Student: The target is a DinB-like domain-containing protein from Paenibacillaceae, with this sequence: MGESKFFTQFRELRNQTIAWADTTPRDIIDIVPEGMNNSIRWNLGHILVAWDNGIFPKISEHRRVPQSYYDLFRKGTSPYTWTEEPPSYIEIVSRLQAQTEEIILASDGKLNDPIAESFLRVKFVRGMFLFHLREEQHHLDCMKRIRKAALKATSA

The starting design is a 68-residue minibinder: SSSWTPEEREVYRRLLATVRRYLPGRSEAEKREIARPYLDLYYALKYEGAVSDIDDMIAFAEEVLRIM

The two are predicted to dock like this:
Amino acid sequence: MGESKFFTQFRELRNQTIAWADTTPRDIIDIVPEGMNNSIRWNLGHILVAWDNGIFPKISEHRRVPQSYYDLFRKGTSPYTWTEEPPSYIEIVSRLQAQTEEIILASDGKLNDPIAESFLRVKFVRGMFLFHLREEQHHLDCMKRIRKAALKATSA
Amino acid sequence: SSSWTPEEREVYRRLLATVRRYLPGRSEAEKREIARPYLDLYYALKYEGAVSDIDDMIAFAEEVLRIM
């Protein structure tokens, strides 16, 4: 069905994000390089909450990610705003992996539906998918730049 | 109803041309419905830094259209 191409692209992107995260040294995940505003752990948490909030409420379903993740990782937060210990890297990556099929299962047959909660000029669930596919790629690219900067700084 | 800026008109013109190139067998109404979400998202994605300009937005649309 036509929806399977959107779901295939999401699986492929999420697998890239997870594979990249799995190769990243744990001792750099909280580094905020000079001239940058966030960290690898923050970007992974942000991808998770952005998709959770971007899809489930738009299809009349409850968000699956705990409120504590939102408090740490929603738009407008950073490692500098954290007042509590963030979830472990392993926990965040595990949630990212589980989220793939949770979103696909909940969205199957619904991509052409009107969104149940307004978001900008988006009309249909497939528009939310397009937005978050691009947002995840952007954050993956940000994390790649952070890792490069952090590894250079620690090797000097 | 909203009126489009010159930039919005250019983005949509290029998006529609791109859809026509990748999906020539669809009706014109279908092509417009496929192109419109990218226009609706352009400024939001640009504001977030996820796309930098029109060329970048077209490249994103091409990536998605290639697998449709």
């Amino acid at each position: 069905m036509g929806e399977s191409k959107f779901f295939t692209q999401f699986r492929e992107l999420r697998n890239q994000t997870i594979a990249w995260a799995d190769t990243t040294p744990r001792d750099i995940i909280d580094i905020v390089p000079e001239g940058m505003n966030n960290s690898i752990r923050w970007n992974l948490g942000h991808i998770l909450v952005a998709w959770d909030n971007g899809i489930f409420p738009k299809i009349s379903e409850h968000r699956r990610v705990p409120q504590s993740y939102y408090d740490l990782f929603r738009k407008g937060t950073s490692p500098y705003t954290w007042t509590e210990e963030p979830p472990s890297y392993i926990e965040i990556v595990s949630r990212l992996q589980a989220q793939t099929e949770e979103i696909i299962l909940a969205s199957d047959g619904k991509l052409n539906d009107p969104i149940a909660e307004s978001f900008l000029r988006v009309k249909f669930v497939r528009g939310m998918f397009l937005f978050h596919l691009r947002e995840e790629q952007h954050h993956l690219d940000c994390m790649k730049r952070i890792r490069k900067a952090a590894l250079k700084a620690t090797s000097a | 109803s909203s009126s489009w800026t010159p930039e919005e008109r250019e983005v949509y013109r290029r998006l529609l041309a791109t859809v026509r190139r990748y999906l020539p067998g669809r009706s014109e109404a279908e092509k417009r419905e496929i192109a419109r979400p990218y226009l609706d998202l352009y400024y939001a994605l640009k504001y977030e830094g996820a796309v930098s300009d029109i060329d970048d937005m077209i490249a994103f649309a091409e990536e998605v259209l290639r697998i449709m």

How does it sit on the target?

Tutor: It has no reliably predicted placement. Every structure and outcome here comes from computation, with nothing measured at the bench.

Student: The first mutant is A50L/M68W, at two loop positions with no established contacts. How does it fare?

Tutor: It ranks far higher and becomes the current lead. The binder now docks, with Leu50 against the target's Phe131, Glu135 and His138, and a backbone hydrogen bond to Arg134. Binder Trp68 rests on target Phe6 and makes a backbone hydrogen bond to Lys5. Larger nonpolar side chains may provide anchors, though neither change can be credited alone.

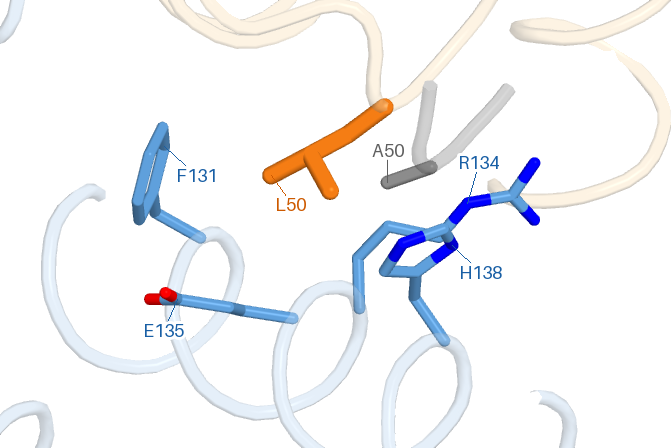
A50L, with the old side chain in gray, the new one in orange, and target Phe131, Arg134, Glu135 and His138 in blue. Dashes in these pictures mark polar contacts in a single prediction; the description keeps to bonds found in a majority of the models.

Student: In the binder's second helix, Tyr43 lies against target Arg121. What does Y43F do?

Tutor: It is predicted to be very harmful, and the binder no longer docks convincingly. Only a hydroxyl is removed, which suggests that polarity beside the arginine matters, although no hydrogen bond is evident to explain it.

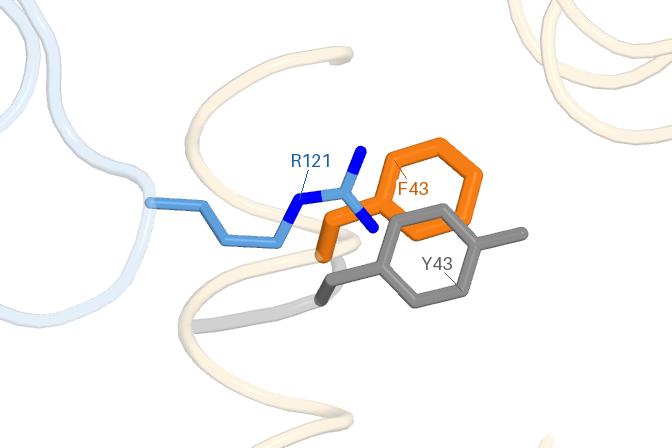
Y43F beside target Arg121.

Student: Binder Glu48 forms a salt bridge with target Lys75 and touches Phe131. What about E48Y?

Tutor: Predicted affinity increases, and the change is kept. Tyr48 still meets both residues and also reaches the target's Phe119 and Leu120. Covering this hydrophobic patch with a ring seems to be worth more than the charge pair.

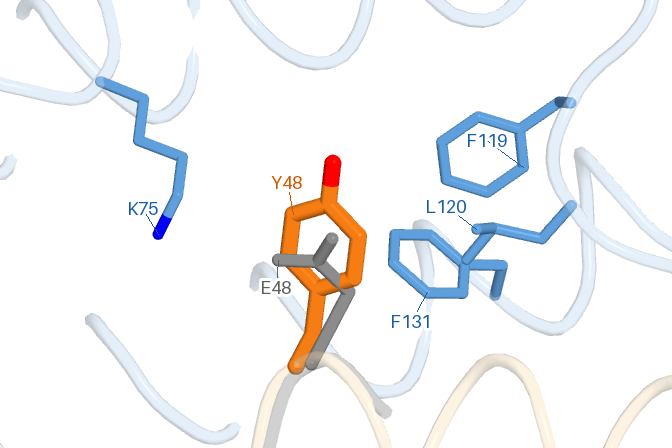
E48Y among target Lys75, Phe119, Leu120 and Phe131.

Student: P37D replaces a second-helix proline that only grazes target Arg126. What happens?

Tutor: The mutant ranks higher and takes over as the current lead. Asp37 forms a salt bridge with Arg126. A polar partner for that arginine probably helps, and removing proline may also steady the helix.

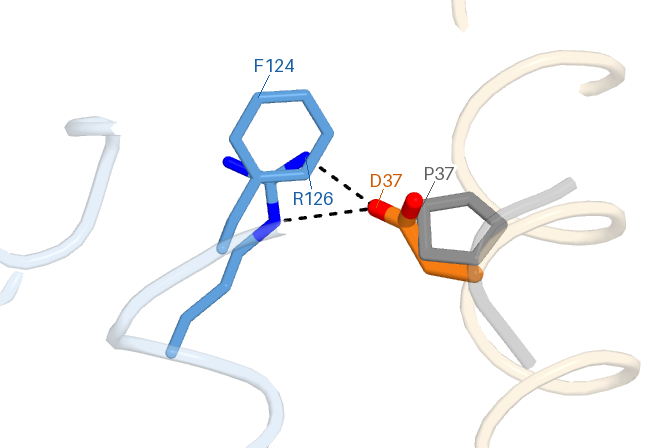
P37D near target Phe124 and Arg126.

Student: Val51, in a binder loop, makes only glancing contact with target Arg134. How does V51L compare?

Tutor: It ranks lower, so valine stays. Leucine adds bulk but still just brushes the arginine, and the contacts do not explain the decline.

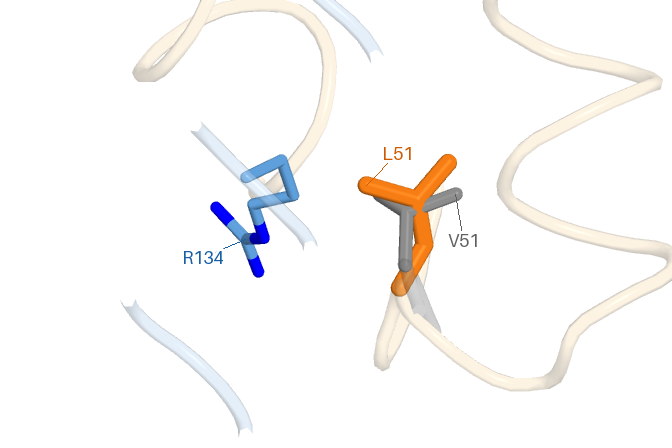
V51L beside target Arg134.

Student: And D37W, at the aspartate now paired with target Arg126?

Tutor: That is predicted to impair binding. Trp37 leans on target Phe124 and the salt bridge is gone. Elsewhere, binder Trp68 reaches target Arg126, while binder Tyr38 leaves target Leu130. The new packing apparently cannot repay those losses, and Asp37 is retained.

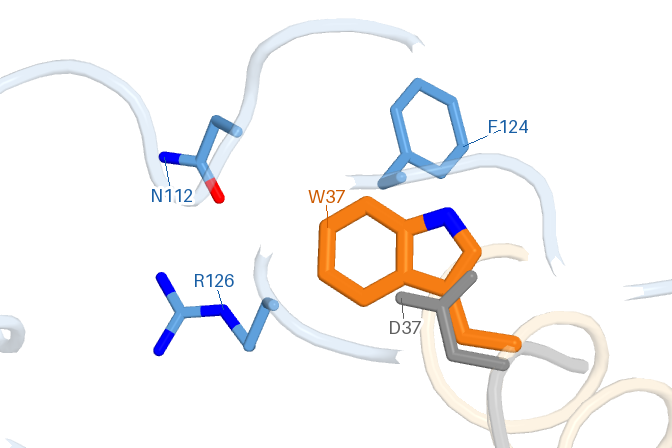
D37W with target Asn112, Phe124 and Arg126.

Student: Binder Tyr47 rests on target Leu120. What comes of Y47D?

Tutor: It is predicted to be harmless, with no real gain, so the current lead keeps tyrosine. Asp47 touches the same leucine. Since a small acid serves about as well, the ring probably contributes little here.

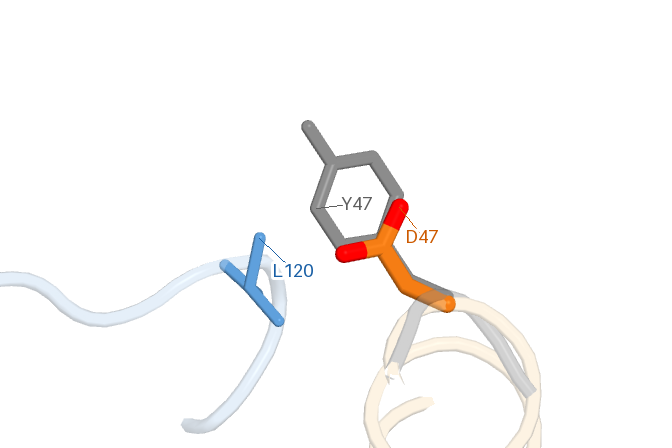
Y47D next to target Leu120.

Student: D37E/L39Y alters the binder's partner for target Arg126, along with a leucine that scarcely reaches target Arg121. What is the result?

Tutor: Predicted affinity decreases sharply. The binder shifts, and neither new residue holds a consistent contact. Its Tyr38 loses target Leu130, and its Asp40 loses salt bridges to target Arg121 and Lys123. That wider disruption probably explains the drop, but either change could set it off.

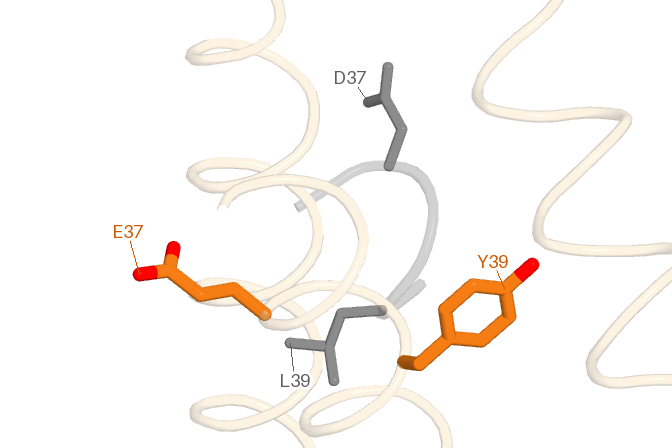
D37E/L39Y, with the old binder overlaid on the new pose and no target residue near enough to draw.

Student: Ala44, in the second helix, sits against the target's Leu120 and Phe131. How about A44F?

Tutor: It ranks far lower, with no dependable docking arrangement. Alanine likely fits where the helix comes very close to the target, leaving no room for a phenyl ring even among hydrophobic neighbors.

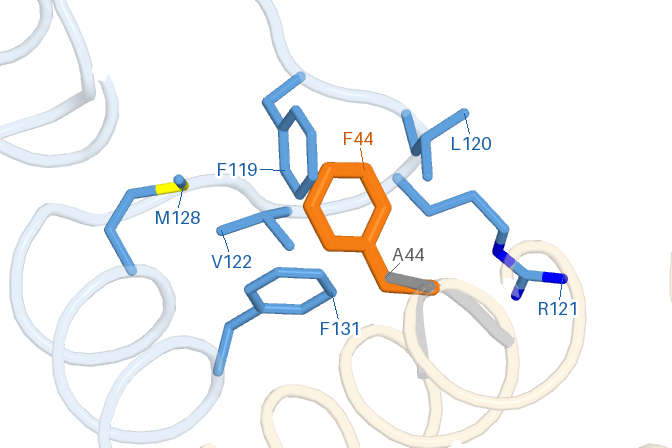
A44F overlaid on the earlier design's pose, with target Phe119, Leu120, Arg121, Val122, Met128 and Phe131.

Student: Binder Leu41 touches target Leu130 and Phe131, while Leu50 lies on the target's Phe131, Glu135 and His138 and bonds to Arg134. What does L41F/L50M do?

Tutor: The pair is predicted to impair binding severely. Phe41 keeps its neighbors and adds target Arg134, while Met50 loses Phe131 but keeps the rest. Leucine's shape may fit better at one or both sites, though the effects cannot be separated. Both leucines stay.

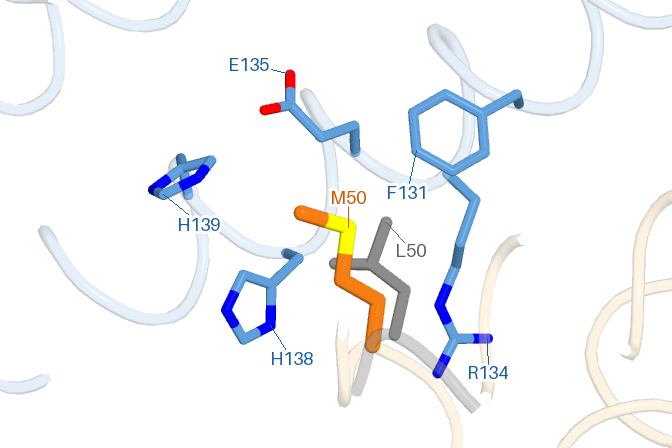
L50M with target Phe131, Arg134, Glu135, His138 and His139.

Student: Next is E10R/W68Q. Glu10, in the binder's first helix, has no lasting contact, and Trp68 now touches the target's Met1, Lys5 and Phe6.

Tutor: This combination is predicted to be helpful, and both changes enter the current lead. Gln68 lies against target Lys5 and Phe6, with a backbone hydrogen bond to Lys5, and binder Val64 gains one to target Gln9. Arg10 finds no regular partner. A smaller polar residue may suit the chain end, or Arg10 may act indirectly, so the source of the gain is uncertain.

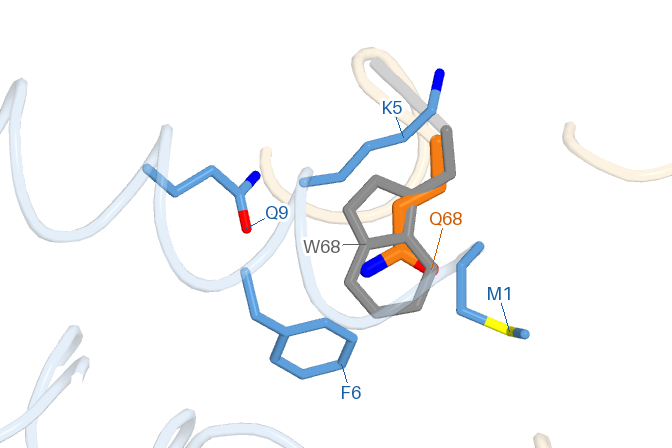
W68Q with target Met1, Lys5, Phe6 and Gln9.

Student: What about Y43E/L45Y? Binder Tyr43 contacts target Arg121, and binder Leu45 contacts target Phe131 and Arg134.

Tutor: The mutant ranks far below the current lead. Both positions keep those neighbors, and Tyr45 adds a hydrogen bond to the backbone of target Leu130. Binder Leu50 gains packing against target Arg134, but Ala44 loses target Leu120 and Val64 loses its bond to target Gln9. The close fit of the helix may be disturbed, by either change or both.

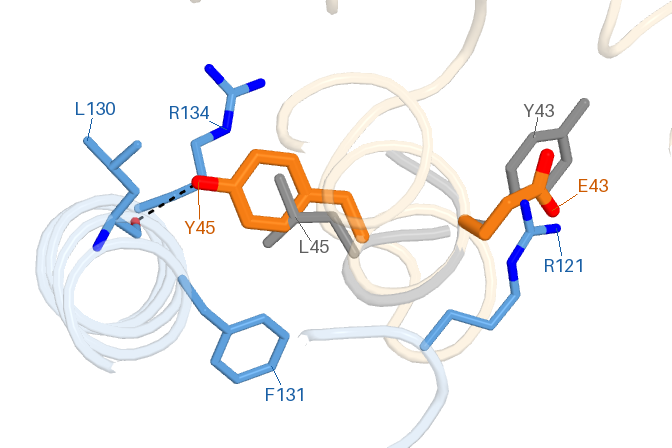
Y43E/L45Y with target Arg121, Leu130, Phe131 and Arg134.

Student: And L45Q alone, at that same leucine against target Phe131 and Arg134?

Tutor: Predicted affinity falls steeply. Gln45 retains both contacts and also hydrogen bonds to the backbone of target Leu130. Burying a polar amide probably costs more than that bond returns, so leucine remains.

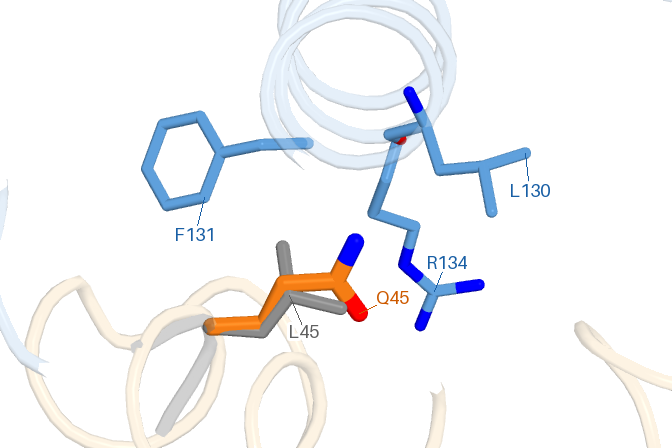
L45Q with target Leu130, Phe131 and Arg134.

Student: Binder Asp40 forms salt bridges with target Arg121 and Lys123, and Phe60, in the third helix, lies against target Arg134. How does D40G/F60I fare?

Tutor: It is predicted to be harmful. Gly40 barely reaches the target's Arg121 and Val122, while Ile60 still meets Arg134. Binder Asp37, Val64 and Ile67 gain some packing, but Glu33 loses a salt bridge to target Arg126, and Val64 its bond to target Gln9. Lost charge pairs and glycine's flexibility are plausible causes, though Ile60 may contribute.

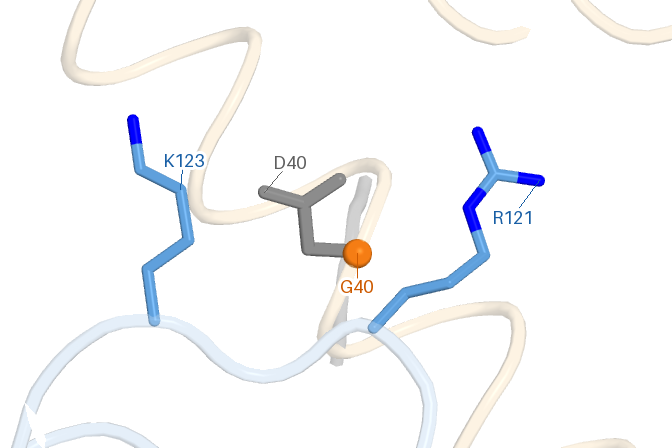
D40G near target Arg121 and Lys123.

Student: D37Q puts a neutral amide in place of the acid bridging to target Arg126. What follows?

Tutor: The ranking is about level, and Asp37 stays. Gln37 hydrogen bonds to Arg126 and touches target Phe124, while the binder's Glu33 bridge and Val64 bond drop out. This suggests that a polar interaction with the arginine is enough, even without a negative charge.

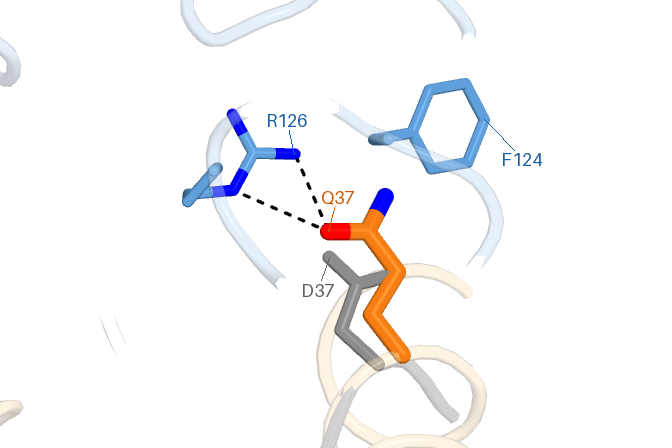
D37Q with target Phe124 and Arg126.

Student: Q68M restores the binder's original last residue, where glutamine touches target Lys5 and Phe6. Does it matter?

Tutor: Predicted affinity hardly moves, so Gln68 is retained. Met68 keeps only Phe6. Binder Asp37 picks up target Phe124 and binder Phe60 picks up target Leu130, while the Glu33 bridge and Val64 bond again disappear. The chain end seems tolerant.

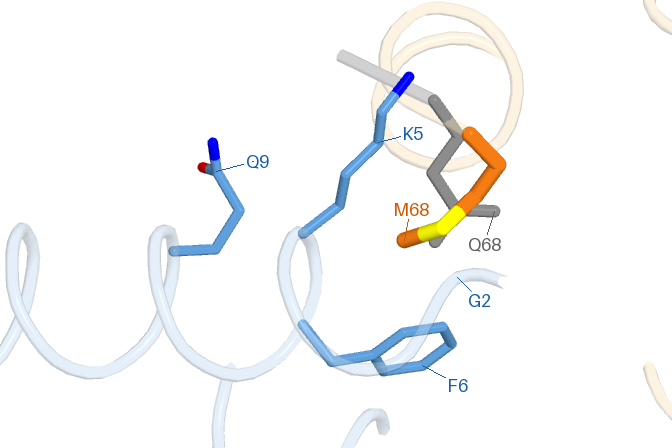
Q68M with target Gly2, Lys5, Phe6 and Gln9.

Student: What of D40W/F60E, replacing the aspartate paired with target Arg121 and Lys123 and the ring against target Arg134?

Tutor: It ranks far lower, and the binder's placement becomes uncertain. Tryptophan cannot form those salt bridges and may crowd the site, while glutamate removes a hydrophobic surface. Either could be responsible.

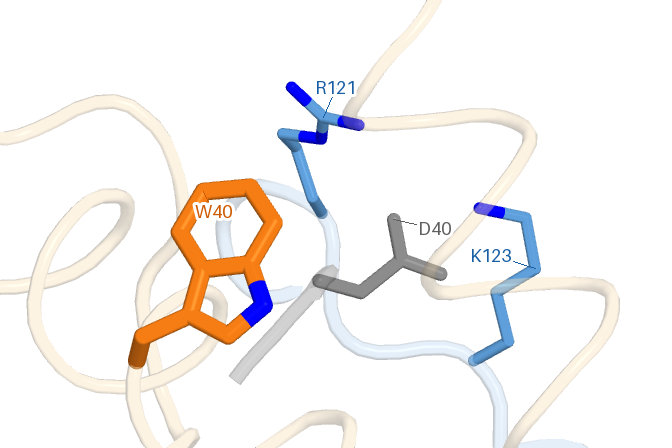
D40W overlaid on the earlier design's pose, with target Arg121 and Lys123.

Student: Asp56, in the binder's third helix, has a salt bridge to target Arg134. What does D56E do?

Tutor: It is predicted to be neutral and is not carried forward. Glu56 preserves the bridge, so either length of acid seems workable. Binder Gln68 gains contact with target Met1, and Val64 loses its bond to target Gln9.

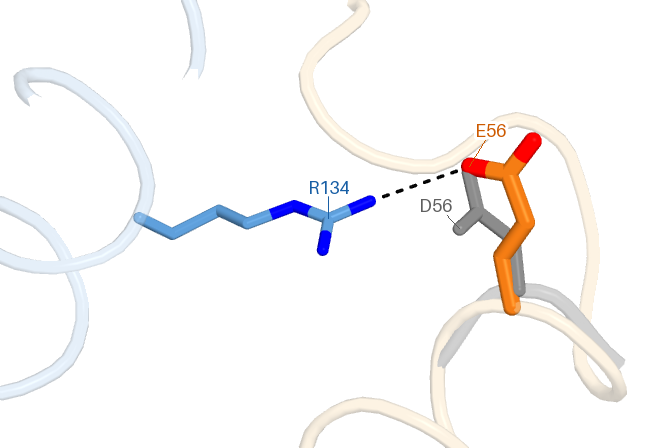
D56E beside target Arg134.

Student: Which design comes out best overall?

Tutor: The one carrying E10R/P37D/E48Y/A50L/M68Q relative to the start. It ranks far above the starting design, and its interface is confidently predicted.

Its sequence is: SSSWTPEERRVYRRLLATVRRYLPGRSEAEKREIARDYLDLYYALKYYGLVSDIDDMIAFAEEVLRIQ

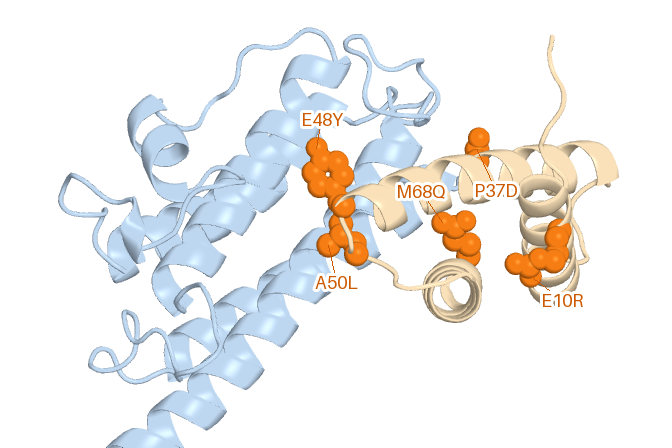
The final complex, with the target in pale blue, the binder in pale orange, and side chains that differ from the start as orange spheres.

Student: So what does this target want from a binder?

Tutor: The predictions favor a closely fitted hydrophobic face over the target's Leu120, Leu130 and Phe131. The binder supplies it with leucines at 41, 45 and 50, a small alanine at 44, and tyrosines at 38 and 48.

Around that face, they favor polar partners for the target's basic residues. Binder Asp40 pairs with target Arg121 and Lys123, with Tyr43 also against Arg121. Aspartate or glutamine at binder position 37 serves target Arg126, and either acid at 56 serves target Arg134. Binder positions 47 and 68 appear more forgiving, and Val64's backbone bond looks dispensable.

In the binder, the predictions argue against large rings at 37 or 44, glutamine at 45, leucine at 51, and removing Tyr43's hydroxyl. Replacing Asp40, Leu41, Leu50 or Phe60 also looks risky, though that evidence comes only from paired changes. An added contact or hydrogen bond is not enough to raise predicted affinity when the side chain's size or polarity suits the site poorly.